Scientist: The starting design is a nanobody against the p13-like protein of Megavirus, possibly just one domain of it.

The target sequence is: MVNYAYITVMYGNNVYLSGALVLGYTLFKSKTPHDRVVLVTPDVSETYKSYLRDIYTHVIDIDYVKVSSNIFLEQDTRFRDVFTKLSCLSQVQYDKIILLDLDMIISKNIDHLFKLSAPAACLKKNHISYGKKYLVI

The starting nanobody is: QVQLVESGGGLVQPGGSLRLSCVDSRSISDDYHYNWYRQAPGKERELVAALLDEDPGLYADSVKGRFTISRDNAKNTVYLQMRDLKPEDTAVYYCNLYDIYEGRLSPWGQGTQVTVSS

Predicted structure:
Amino acid sequence: MVNYAYITVMYGNNVYLSGALVLGYTLFKSKTPHDRVVLVTPDVSETYKSYLRDIYTHVIDIDYVKVSSNIFLEQDTRFRDVFTKLSCLSQVQYDKIILLDLDMIISKNIDHLFKLSAPAACLKKNHISYGKKYLVI
Amino acid sequence: QVQLVESGGGLVQPGGSLRLSCVDSRSISDDYHYNWYRQAPGKERELVAALLDEDPGLYADSVKGRFTISRDNAKNTVYLQMRDLKPEDTAVYYCNLYDIYEGRLSPWGQGTQVTVSS
Repeated sequence: MVNYAYITVMYGNNVYLSGALVLGYTLFKSKTPHDRVVLVTPDVSETYKSYLRDIYTHVIDIDYVKVSSNIFLEQDTRFRDVFTKLSCLSQVQYDKIILLDLDMIISKNIDHLFKLSAPAACLKKNHISYGKKYLVI
Repeated sequence: QVQLVESGGGLVQPGGSLRLSCVDSRSISDDYHYNWYRQAPGKERELVAALLDEDPGLYADSVKGRFTISRDNAKNTVYLQMRDLKPEDTAVYYCNLYDIYEGRLSPWGQGTQVTVSS
């Protein structure tokens, strides 16, 4: 059995919640049979998780990754991106993952992207359909 | 510049009803996802309802079955219908929108006060 998932990562503030709800809803409307997963950092409240459970197949708690005796600054966008990707890779229950940015919408079914050889990515452009919006792992 | 104006608040007894209005000075658009938040004194602002599509909407557990979010495109207005109000619903209510192209929430307005007391 091959298990595929769309995964996004959410941090605990209102703009990220709105992004995650829109993404998850449009992904649900695409009628994908694959899991729709949101990984949530420790700062995401139970109230926020309750909203997410109404839309996503799974809401999974993750921790920030530490790579040395000194803690990486969670505010650093480059380190946050790396730790987000590593957190997705730790989801070993899935054979292939499409990592989606929170600021995406899914206008039509995109399951065909699971046919791409990993790793694959779409570079960001000025339009929502372009740019670094997904990564196949 | 997005400007959303809230109205319809007031003083109501427990079990009562109110309908809040949120007027968008521009046209209502499918590219915007409208929200209602509330903030009680000394507490953080919390999401109460989100309109992700025309129907049904997404609600906080504390208001499910009592509150309904809706929109009227002809009037450029988003509503929050509140029924069976409880003292715990006392707060300033704010509307805003999530702009999916910018990935941003609209600025907060003045809000509208709802007070539920016997």

With each chain numbered sequentially, how does it sit?

Colleague: All structures and outcomes here are computed predictions, plausible but never measured. The nanobody lies across a largely helical surface. In CDR2, Leu52 and Leu58 meet target Leu21, and Asp53 pairs with target Lys29. His33 in CDR1 touches target Val22, while Tyr98 in CDR3 covers target Ser18 and Gly19. The framework reaches target Ser50, Tyr51 and Asp54.

Scientist: What does changing binder leucine 58 to glutamate do?

Colleague: It is expected to hurt badly. Leucine rests against target Leu21, Tyr51 and Asp54, and the mutant cannot be placed reliably. A carboxylate probably suits neither the greasy neighbours nor the acidic one.

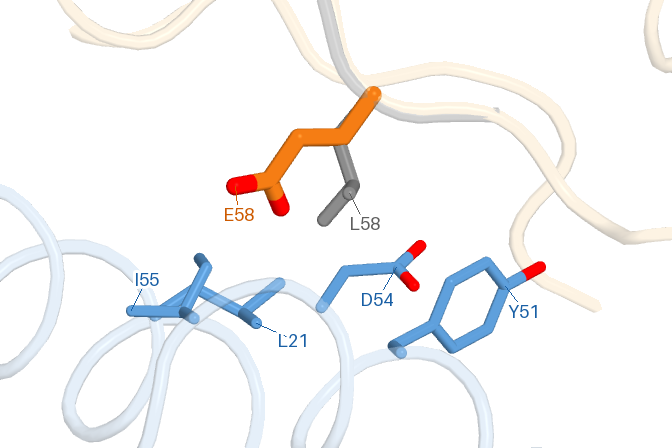
Binder leucine 58 (gray) to glutamate (orange) is overlaid on the earlier pose, with target Leu21, Tyr51 and Asp54 in blue. Throughout, dashed lines are the polar contacts of just the one model drawn; some don't hold up in repeat predictions, and the text doesn't count them.

Scientist: And binder tyrosine 98 to alanine?

Colleague: That is far inferior by the score, and the docking becomes uncertain. Target Ser18 and Gly19 are small, so it may take a large side chain to reach them.

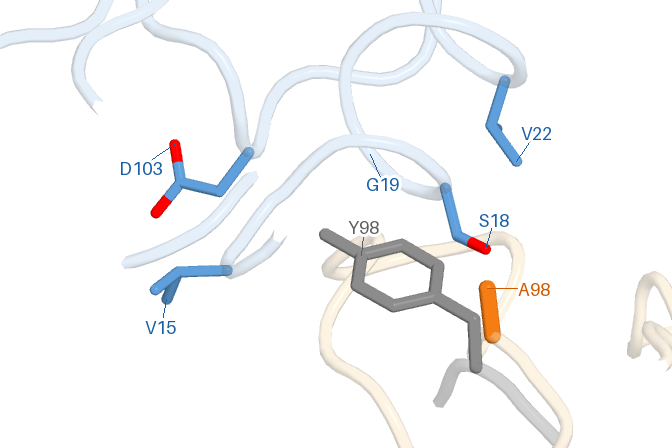
Binder tyrosine 98 to alanine appears with target Ser18, Gly19 and Val22.

Scientist: What about binder asparagine 35 to histidine with leucine 105 to asparagine?

Colleague: The pair is expected to hurt greatly. Originally, Asn35 in CDR1 grazes target Ser18, and Leu105 in CDR3 lies against target Asn14 and Val15. The mutant has no dependable placement, and either edit could be responsible.

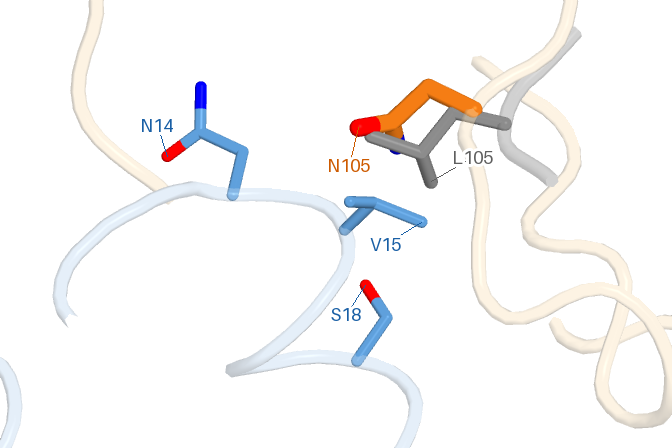
Binder leucine 105 to asparagine is overlaid near target Asn14 and Val15.

Scientist: How does binder aspartate 53 to valine fare?

Colleague: By the score it is much inferior, with no clear binding mode. Aspartate leans on target Tyr25 and forms a salt bridge with target Lys29. Valine cannot pair with that charge, which may explain the loss.

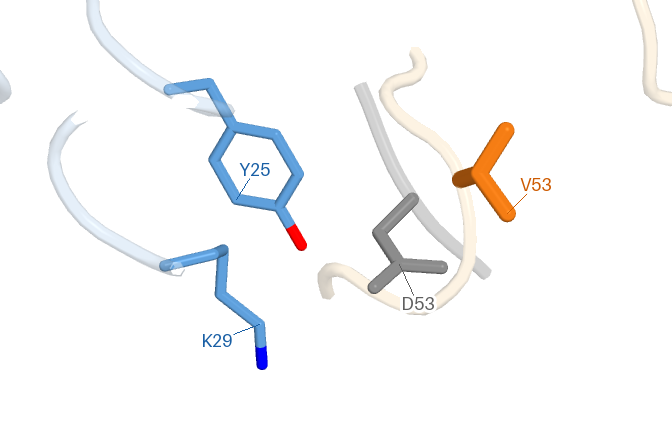
Binder aspartate 53 to valine is shown beside target Tyr25 and Lys29.

Scientist: And binder tyrosine 59 to phenylalanine?

Colleague: It is about level with the start, which remains the running best. Either ring at this CDR2 position only brushes target Tyr51, so the hydroxyl seems dispensable. Binder Leu47 gains contact with target Leu17, and binder Ala60 a backbone hydrogen bond to target Tyr51, without evident benefit.

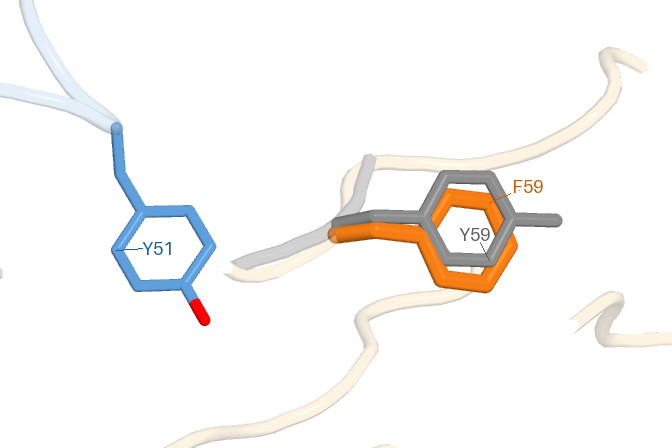
Binder tyrosine 59 to phenylalanine appears beside target Tyr51.

Scientist: What of binder leucine 58 to threonine with tyrosine 98 to phenylalanine?

Colleague: Together they are expected to hurt severely, leaving the pose unresolved. One edit shrinks the side chain facing target Leu21 and Tyr51, and the other strips the hydroxyl from the ring over target Ser18. This mutant cannot separate their effects.

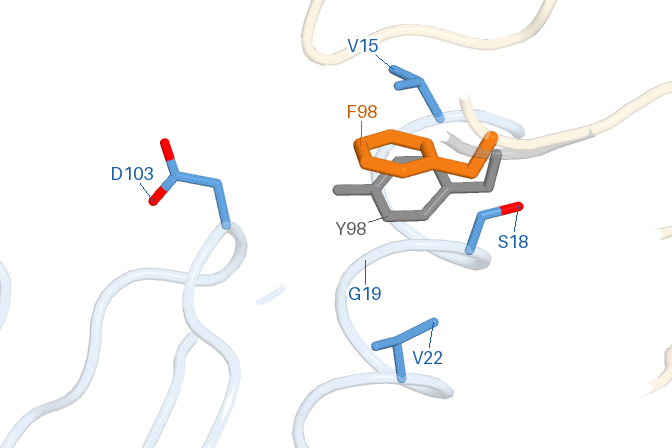
Binder tyrosine 98 to phenylalanine is overlaid near target Ser18, Gly19 and Asp103.

Scientist: And binder asparagine 35 to phenylalanine with leucine 52 to aspartate?

Colleague: That mutant is far inferior by the score and lacks a trustworthy fit. A ring might crowd target Ser18, or a charge might spoil leucine's former packing against target Leu21 and Tyr25.

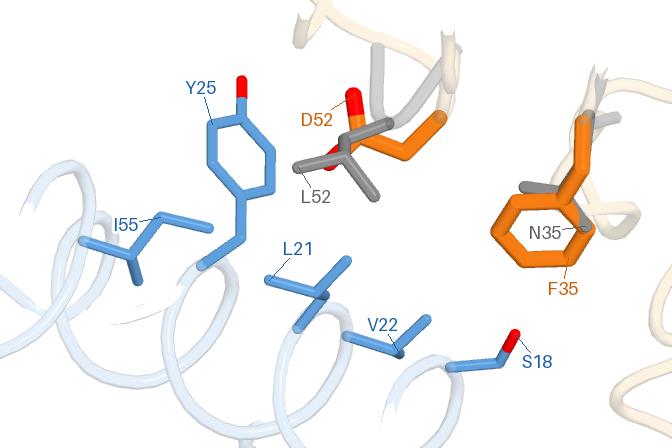
Binder asparagine 35 to phenylalanine and leucine 52 to aspartate are overlaid near target Ser18, Leu21 and Tyr25.

Scientist: What does binder tyrosine 98 to phenylalanine do alone?

Colleague: It is expected to hurt sharply, and no reliable pose emerges. The hydroxyl therefore seems important, although tyrosine's packing against target Ser18 and Gly19 does not explain why.

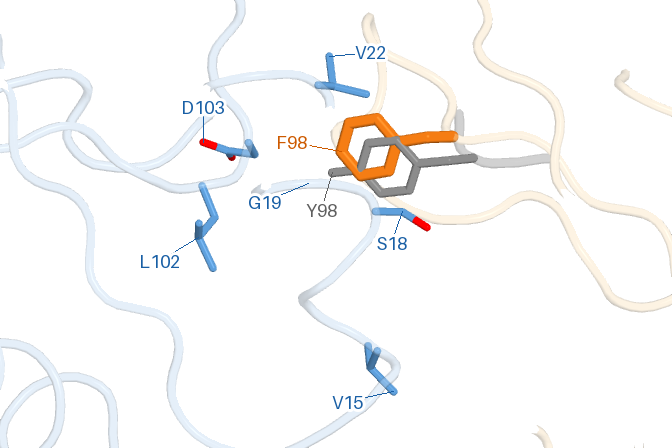
Binder tyrosine 98 to phenylalanine appears with target Ser18, Gly19, Leu102 and Asp103.

Scientist: And binder tyrosine 98 to serine?

Colleague: Serine is also far inferior by the score, with uncertain placement. A hydroxyl on a short side chain apparently cannot replace the ring covering target Ser18 and Gly19.

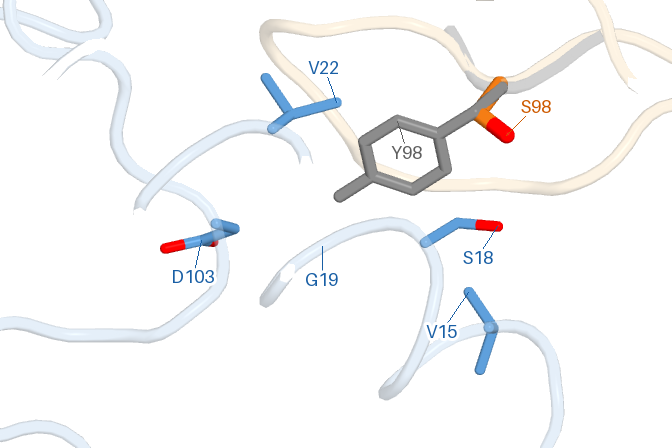
Binder tyrosine 98 to serine is overlaid near target Ser18 and Gly19.

Scientist: How about binder leucine 52 to isoleucine with tyrosine 98 to tryptophan?

Colleague: The score is essentially unchanged, so neither is kept. Isoleucine retains the contacts with target Leu21 and Tyr25. Tryptophan covers target Ser18 and Gly19 and adds Tyr16 and Val22, while binder Lys64 loses its salt bridge to target Asp54. Position 98 may need a large ring bearing a polar group.

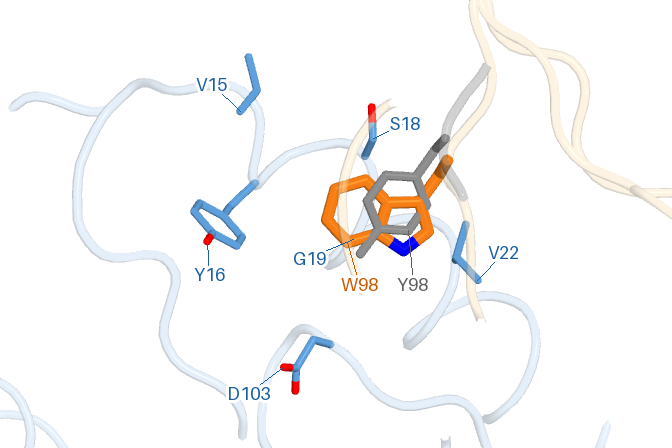
Binder tyrosine 98 to tryptophan appears with target Tyr16, Ser18, Gly19 and Val22.

Scientist: And binder histidine 33 to glutamate with tyrosine 59 to arginine?

Colleague: This mutant is superior by the score and becomes the running best. Glutamate keeps histidine's contact with target Val22 and adds a hydrogen bond to target Ser18, whose hydroxyl suits a carboxylate. Arginine, like tyrosine, only skims target Tyr51. Other gains include binder Tyr101 meeting target Ile105. The bond to Ser18 is a plausible cause, but neither edit is isolated.

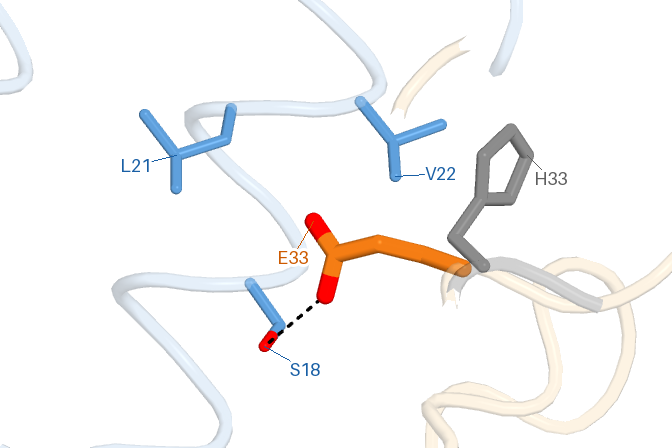
Binder histidine 33 to glutamate is shown with target Ser18, Leu21 and Val22.

Scientist: What about binder aspartate 53 to glutamate with leucine 105 to serine?

Colleague: They are expected to hurt greatly, and the docking is doubtful. In the running best, aspartate hydrogen bonds to target Tyr25 and pairs with target Lys29. A longer acid could upset that geometry, or serine could forfeit leucine's packing against target Val15.

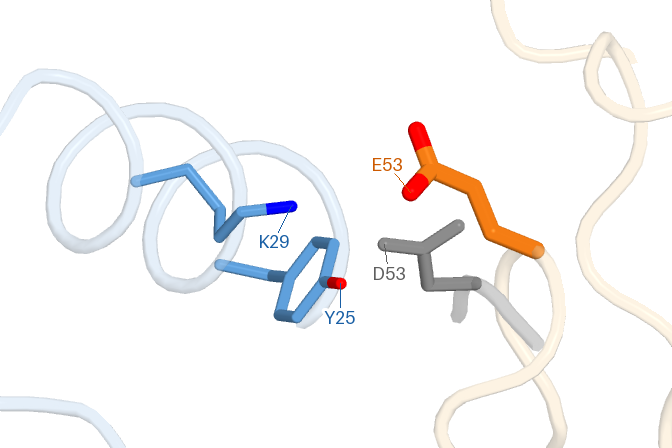
Binder aspartate 53 to glutamate appears beside target Tyr25 and Lys29.

Scientist: And binder leucine 58 to glutamine with tyrosine 98 to tryptophan?

Colleague: By the score this is far inferior to the running best, with no convincing pose. Since an earlier mutant tolerates tryptophan, suspicion falls on polar glutamine facing target Leu21 and Tyr51, though the backgrounds differ.

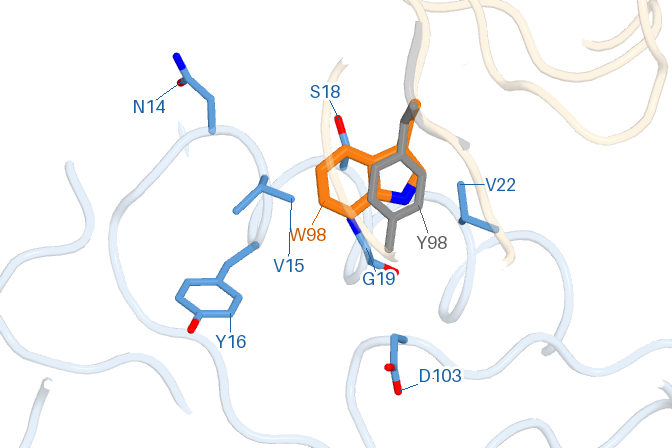
Binder tyrosine 98 to tryptophan is overlaid near target Val15, Ser18, Gly19 and Val22.

Scientist: How does binder proline 56 to phenylalanine fare?

Colleague: It is expected to help greatly and joins the running best. Proline at this CDR2 position makes no lasting contact, whereas phenylalanine settles against target Tyr25 and Ile55. The ring probably extends the hydrophobic patch formed by binder Leu52 and Leu58.

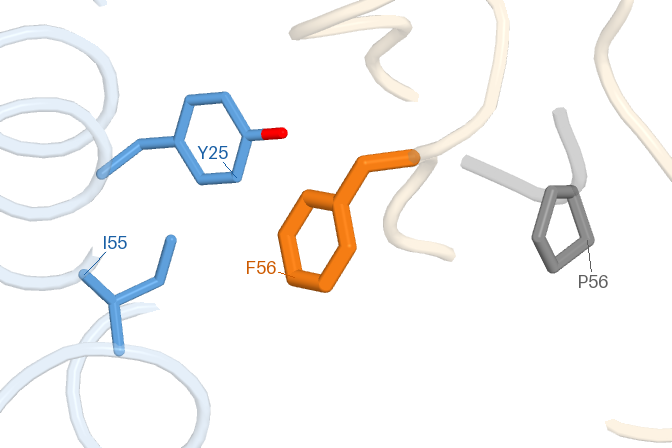
Binder proline 56 to phenylalanine appears with target Tyr25 and Ile55, the old binder overlaid on the new pose.

Scientist: And binder aspartate 55 to threonine?

Colleague: It is expected to make little difference and is not kept. Neither side chain at this CDR2 position engages the target consistently.

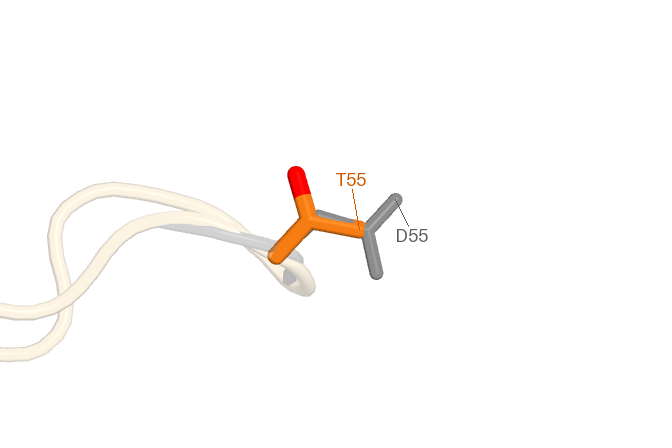
Binder aspartate 55 to threonine is shown with no target residue near enough to draw.

Scientist: What about binder leucine 105 to isoleucine?

Colleague: Isoleucine is superior by the score and is carried forward. Its packing shifts from target Asn14 and Val15 to Val15 and Tyr16, arguably better company for a hydrophobic side chain. Binder Leu47 also gains a backbone hydrogen bond to target Tyr48 while losing touch with target Leu17.

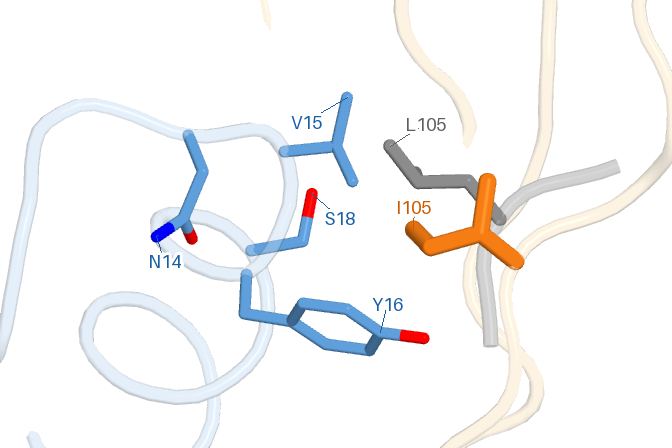
Binder leucine 105 to isoleucine appears with target Asn14, Val15 and Tyr16.

Scientist: Which design is best overall?

Colleague: It carries histidine 33 to glutamate, proline 56 to phenylalanine, tyrosine 59 to arginine and leucine 105 to isoleucine. It is far superior to the start by the score, and its interface is predicted with confidence.

Its sequence is: QVQLVESGGGLVQPGGSLRLSCVDSRSISDDYEYNWYRQAPGKERELVAALLDEDFGLRADSVKGRFTISRDNAKNTVYLQMRDLKPEDTAVYYCNLYDIYEGRISPWGQGTQVTVSS

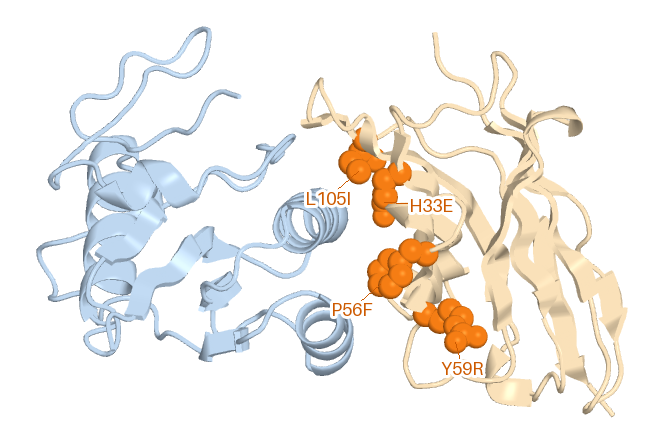
The whole complex shows the target in pale blue and the binder in pale orange, with edited side chains as orange spheres.

Scientist: So what does this target want from a binder?

Colleague: The predictions favor hydrophobic side chains at binder positions 52, 56 and 58, covering target Leu21, Tyr25, Tyr51 and Ile55, with binder Asp53 alongside to meet target Lys29. Over target Ser18 and Gly19 they favor tyrosine, or perhaps tryptophan, at binder position 98. Binder Glu33, assessed only together with Arg59, offers target Ser18 a hydrogen bond, and binder Ile105 suits target Val15 and Tyr16.

They disfavor glutamate at binder position 58, valine at 53, and alanine, serine or phenylalanine at 98. On the weaker evidence of paired edits, they also argue against polar residues at 52, 58 and 105, rings at 35, and a longer acid at 53.